Engineer: An exposed strand edge offers backbone hydrogen bonds, but water satisfies those too. How does a binder compete when that edge lies among greasy side chains and lysines?

Analyst: That is the problem on this YbgC/FadM family acyl-CoA thioesterase from Bacteroidota. Every structure and binding effect here is a computational judgment of a modelled interface, not a measurement.

Engineer: The target is: MITDEFQLRPRYGEVDQMRYVYHGNYLSYCHQARNELLRKLGLDEIRLEHNHIILPVISFNIKYKKPAHFDELITIKTIIKEMPKTRFNFEFEIKNEQNTLLSKAKSTVLFVDSESRVPKRIPEFIKEILNLNFEALTHETNSTY

The starting minibinder, our first parent sequence, is: DDDDWDDSNRVPIARRDTNLPGGGTVTDVARVPKPQYEAGDYDPDDIEYSMGYNTYDPFEDGLEEASELFNEFVAEVQ

The predicted pose of the binder on its target:
């Protein structure tokens, strides 16, 4: 599976009077984490736009277990468990510095042609990138430096 | 089966379904541990909140509106 970790610290406008992160802001955090994973894979917004691909979210589910706080360093782990065909599935684990699970989420996006607005199967260039990264991650002795 | 989304040990105590103008649906749920529900006395700190957003139309993104609705739902359940 393909995984990535993205870290952030909640800002003043993202927390309530008790300095707990509003539940709605976790959606934005997951979107940021997903986009950062895609960027690291070479699927940045410019490349997607150039190939006329958009990735609309058709499903998002989240469970809130414990609150995140203002200025707390949180780690969002993004997981792609399997090679997509028509649905690009992501899972998220949000943890604090004590390794406490704060939230779990999952999302499904489609591959859509931005000009025709028609859903399609995974574009070949994306499939090639993901295949290479699945192969590299199955060789745990060859971790990146 | 350790399905992270297995809710068999929790009971829903509140649910709200909201249709978005763009065709998406938001489902907000509050669940408590099954022993607490059966005892008729649950700890507010043990309520697990969840939100689900689903749409058939991939050209509309209602996630920001869904997050605002969910914050209202949590306040109402408490």

I'm worried Glu60Asp with Val74Ala might wreck binding. Should I be?

Analyst: No, predicted binding stays about level, so the parent sequence stands. Binder Glu60 has no steady contact, and Asp60 only grazes target Arg87. Ala74 gives up a faint touch on target His23. The pose shifts, adding contacts through binder Tyr53 and Phe59.

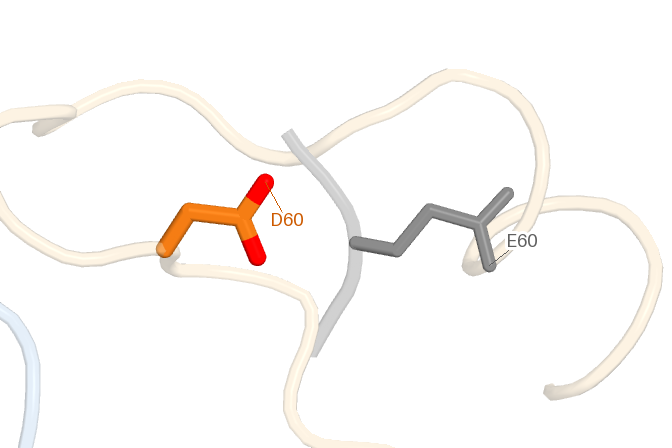
Glu60Asp with the old binder laid onto the new pose, old side chain gray and new orange; target residues, blue in close-ups, are too distant to appear. These views use one predicted model apiece and draw its polar contacts as dashes; the text follows the consensus of the predictions, so the two can differ.

Engineer: Would Trp5Tyr, Tyr53Leu and Asn71Lys hold the target more firmly?

Analyst: No, far less firmly in the model. Binder Trp5 lies across target Asn61 to Lys63 and Lys104 to Lys106, while the smaller tyrosine finds no steady contact. Leu53 keeps its backbone bond to target Phe60 but loses the packing. Lys71 loses contact with target Tyr22, His23 and Gly24, and the pose shifts. Any of these could contribute.

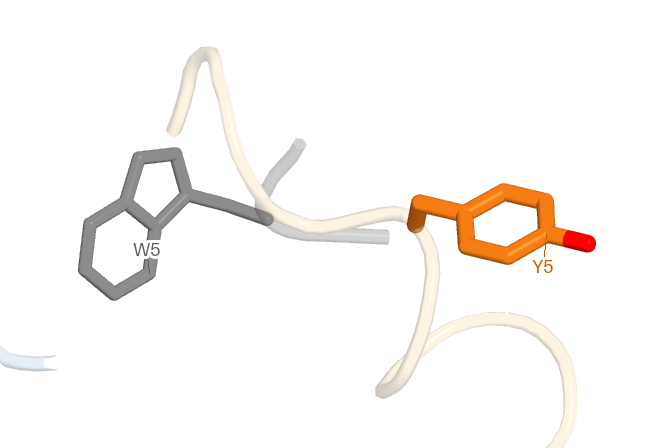
Trp5Tyr with the old binder laid onto the new pose, and no target residue near enough to draw.

Engineer: Are Tyr49Lys and Leu63Asp tolerated without loss of affinity?

Analyst: No, predicted affinity falls sharply, with no reliable pose. Binder Tyr49 normally rests against target His23 and Tyr64, and binder Leu63 against target Leu27, Val57 and Phe60. Burying a carboxylate in that greasy patch is plausibly costly.

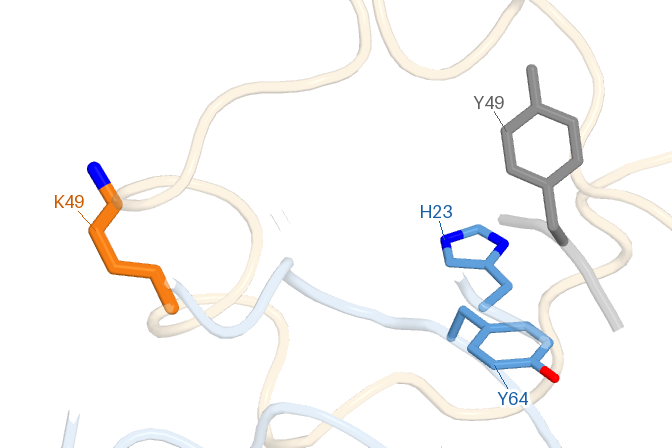
Tyr49Lys laid onto the earlier pose, with target His23 and Tyr64.

Engineer: Would a candidate with Tyr49Leu and Phe70Tyr lose grip?

Analyst: Yes, its modelled grip loosens. Leu49 keeps the backbone bond to target Tyr64 but stops packing there and on target His23. Binder Tyr70 retains the His23 contact, adds a hydrogen bond to it and reaches Tyr64, yet the pair still fares worse.

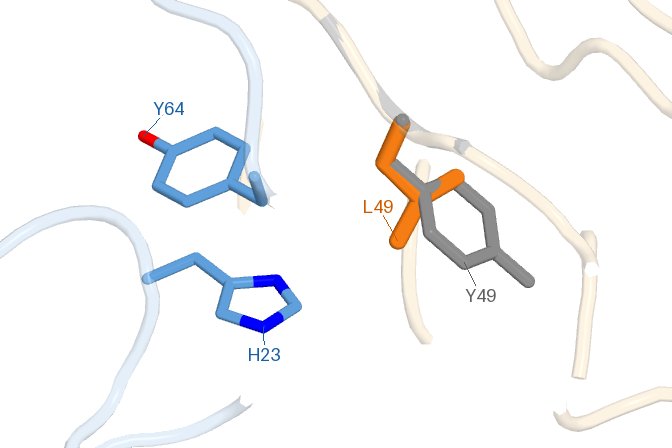
Tyr49Leu beside target His23 and Tyr64.

Engineer: With Glu48Leu and Tyr53His, does the binder become less sticky?

Analyst: Yes, far less sticky by prediction, and its placement is uncertain. Leucine cannot replace binder Glu48's salt bridges to target Lys63 and Lys65, and the more polar histidine may suit target Phe60 less well.

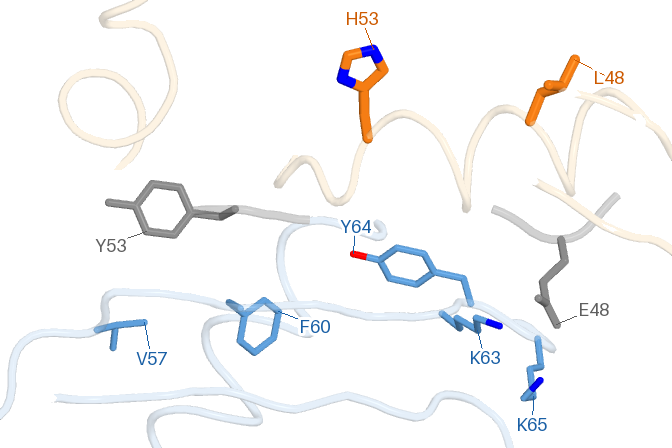
Glu48Leu and Tyr53His laid onto the earlier pose, with target Val57, Phe60 and Lys63 to Lys65.

Engineer: Should I worry about Trp5Met with Phe70Asn?

Analyst: Yes, predicted binding is much worse, without a trustworthy pose. The binder loses the broad ring lying among the target's lysines and the ring against target His23. Flat aromatic surface probably matters in at least one place.

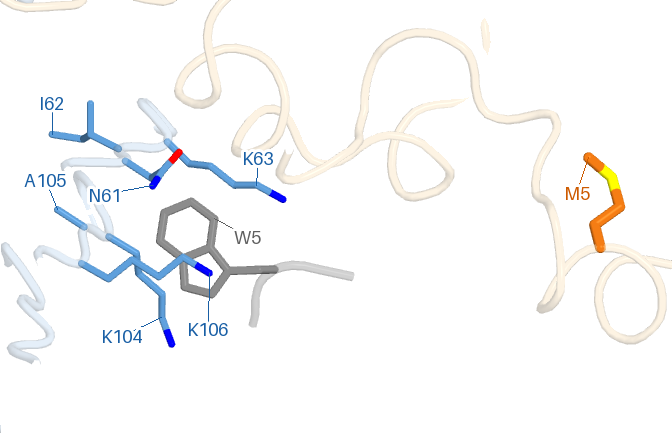
Trp5Met laid onto the earlier pose, with target Asn61 to Lys63 and Lys104 to Lys106.

Engineer: Would Gly52Arg and Tyr53Arg give a firmer hold?

Analyst: No, the computed hold is far weaker, and no pose is convincing. Binder Gly52 skims target Phe60 and Asn61, while binder Tyr53 packs against Phe60. Arginines may crowd the paired strands and bring positive charge toward the target's lysines.

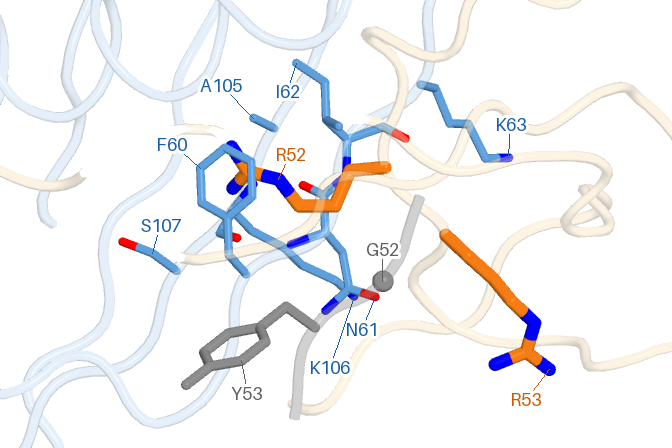
Gly52Arg and Tyr53Arg laid onto the earlier pose, with target Phe60 to Lys63 and Ala105 to Ser107.

Engineer: Does affinity survive Glu48Asp with Met51Leu?

Analyst: No, much of it is predicted to go. The shorter Asp48 loses the salt bridges and only brushes target Lys63, which now has binder Arg31 nearby. Leu51 keeps its hold on target Ile62 but trades target Phe60 for Tyr64. Reach may matter at either position.

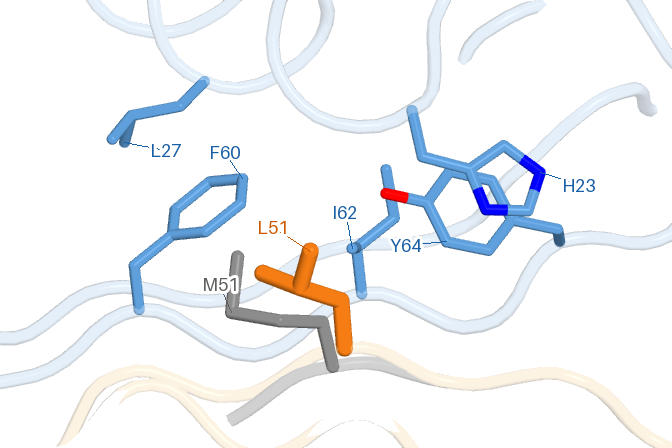
Met51Leu with target His23, Leu27, Phe60, Ile62 and Tyr64.

Engineer: Would Tyr49Lys, Pro58His and Phe59Gln loosen the grip?

Analyst: Yes, greatly in the prediction, leaving no dependable pose. Besides the ring at 49, the binder gives up proline's fit against target Pro56 and Leu110, and phenylalanine's against target Val112 and Arg117. Their effects can't be separated.

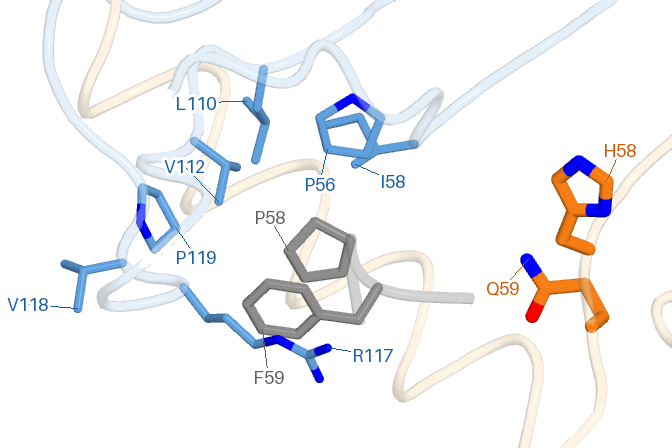
Pro58His and Phe59Gln laid onto the earlier pose, with target Pro56, Leu110, Val112 and Arg117 among others.

Engineer: Is it less sticky with Asp6Leu, Ser50Ala and Phe59Tyr?

Analyst: Yes, predicted stickiness drops steeply, and the model can't place it with confidence. Binder Asp6 and Ser50 both border target Lys63, so its surroundings become less polar, while Tyr59 adds a hydroxyl to the ring by target Val112 and Arg117. The old contacts don't explain so large a drop.

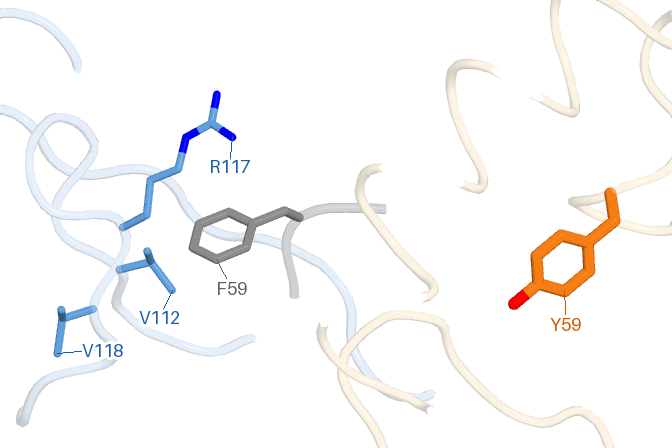
Phe59Tyr laid onto the earlier pose, with target Val112, Arg117 and Val118.

Engineer: Might Glu48Asp, Phe70Tyr and Val74Lys wreck binding?

Analyst: Yes, it is predicted to be far worse, with an uncertain pose. Aspartate may again fall short of target Lys63 and Lys65, though the other mutations also alter the binder helix facing target His23.

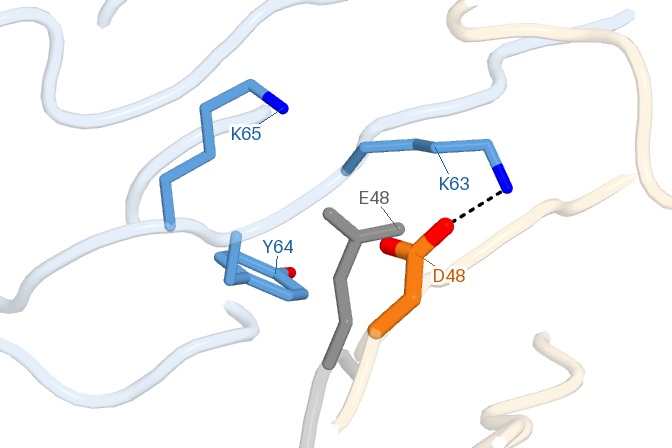
Glu48Asp with target Lys63, Tyr64 and Lys65.

Engineer: Would Met51Trp, Thr55Ile and Pro58Glu hold on more firmly?

Analyst: No, far less firmly as modelled. Binder Trp51 adds packing and a hydrogen bond with target Tyr64, and Ile55 preserves the contacts with target Ile58. But Glu58 leaves target Pro56 and Leu110, binder Glu48 loses its bridge to target Lys63, and binder Tyr49 stops packing on Tyr64. A bigger side chain's gains may be paid for elsewhere.

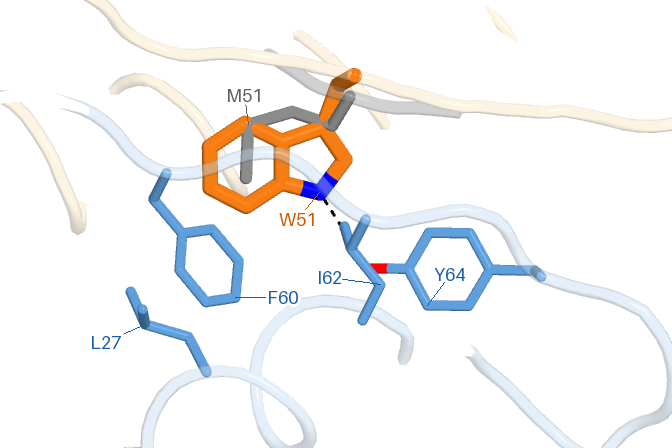
Met51Trp with target Leu27, Phe60, Ile62 and Tyr64.

Engineer: Are Phe59Asn and Asn71Gln tolerated?

Analyst: Yes, predicted affinity even improves, and this candidate becomes the parent sequence. Binder Asn59 gives up target Val112 but stays against target Arg117 and hydrogen-bonds to its backbone, which plausibly helps. Binder Gln71 keeps contact with target Tyr22 and the His23 backbone, dropping the Gly24 bond.

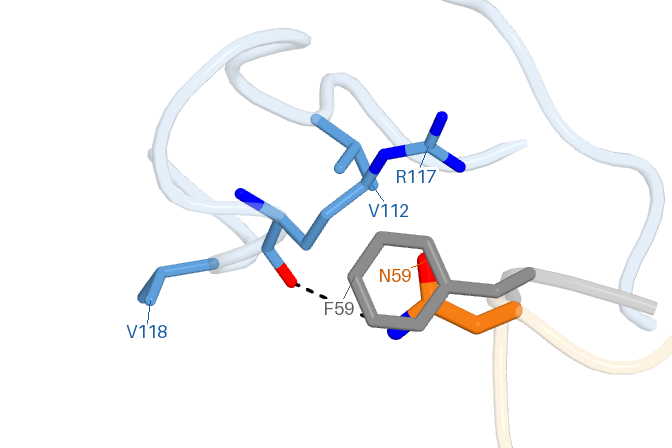
Phe59Asn with target Val112, Arg117 and Val118.

Engineer: Would adding Thr55Ser and Val74Ile cost it grip?

Analyst: No, the computed grip is about the same, and neither is kept. Ser55 retains the backbone bond and packing with target Ile58, and Ile74 meets target His23 as valine does. Those contacts seem indifferent to a methyl group.

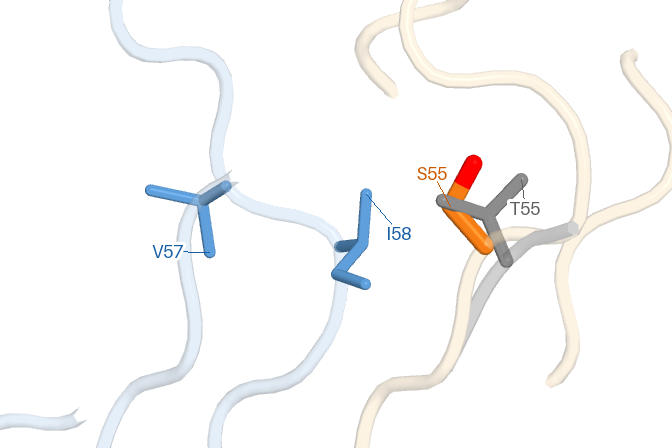
Thr55Ser with target Val57 and Ile58.

Engineer: Do Ile47Phe and Gln71Lys make it less sticky?

Analyst: Yes, far less by prediction, with no credible pose. Binder Ile47 hardly reaches target Tyr64, and a ring may not fit there. Lysine replaces the neutral amide bonded to the target's His23 backbone. It appeared at 71 in an earlier weak candidate too, though never alone.

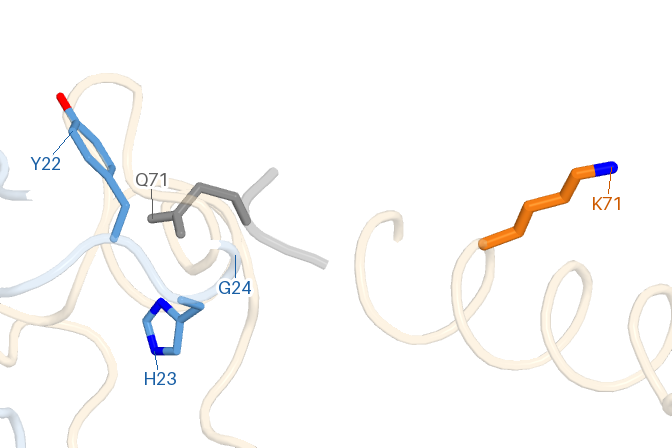
Gln71Lys laid onto the earlier pose, with target Tyr22, His23 and Gly24.

Engineer: Should I be worried about Tyr49Phe, Asn54Arg and Ser67Met?

Analyst: No, they should enhance predicted binding, and all are carried forward. Binder Phe49 keeps the backbone bond to target Tyr64, while Arg54 loses the hydrogen bond to target Ser59. Where Ser67 only grazes target Gly24 and Leu27, Met67 packs against both, although binder Met51 loses its Leu27 contact. Filling that space may be the benefit, but no candidate isolates it.

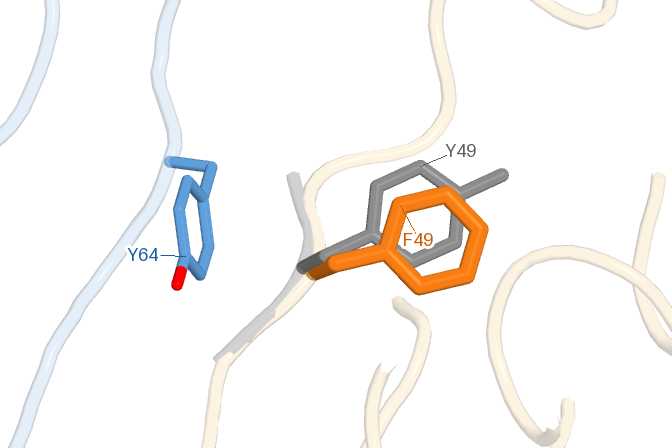
Tyr49Phe beside target Tyr64.

Engineer: Which design is best overall?

Analyst: That one, carrying Tyr49Phe, Asn54Arg, Phe59Asn, Ser67Met and Asn71Gln. Its modelled interface is confident, and it is predicted to bind far better than the start. Its sequence is: DDDDWDDSNRVPIARRDTNLPGGGTVTDVARVPKPQYEAGDYDPDDIEFSMGYRTYDPNEDGLEEAMELFQEFVAEVQ

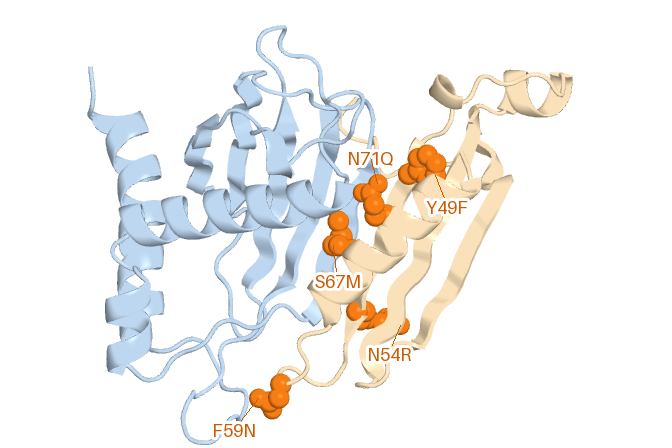
The whole final complex, target pale blue and binder pale orange, with side chains that differ from the start as orange spheres.

Engineer: So what does this target want?

Analyst: The predictions favor a binder strand whose positions 49, 51, 53 and 55 pair backbones with target Tyr64, Ile62, Phe60 and Ile58. They favor rings at 49 and 53, methionine at 51, and glutamate at 48 reaching target Lys63 and Lys65. In the binder's loops, they favor Trp5 across the target's strands, Pro58 against target Pro56 and Leu110, and asparagine at 59 bonding to the target's Arg117 backbone.

On the binder helix, they favor nonpolar Leu63 and Met67 around target Leu27, Phe70 against target His23, and a neutral amide at 71. Modest swaps at 55, 60 and 74 appear tolerated. They disfavor shrinking Trp5, shortening Glu48, and placing charges at 49, 52, 53, 58, 63 or 71, though every mutation comes with others, so each preference is an inference.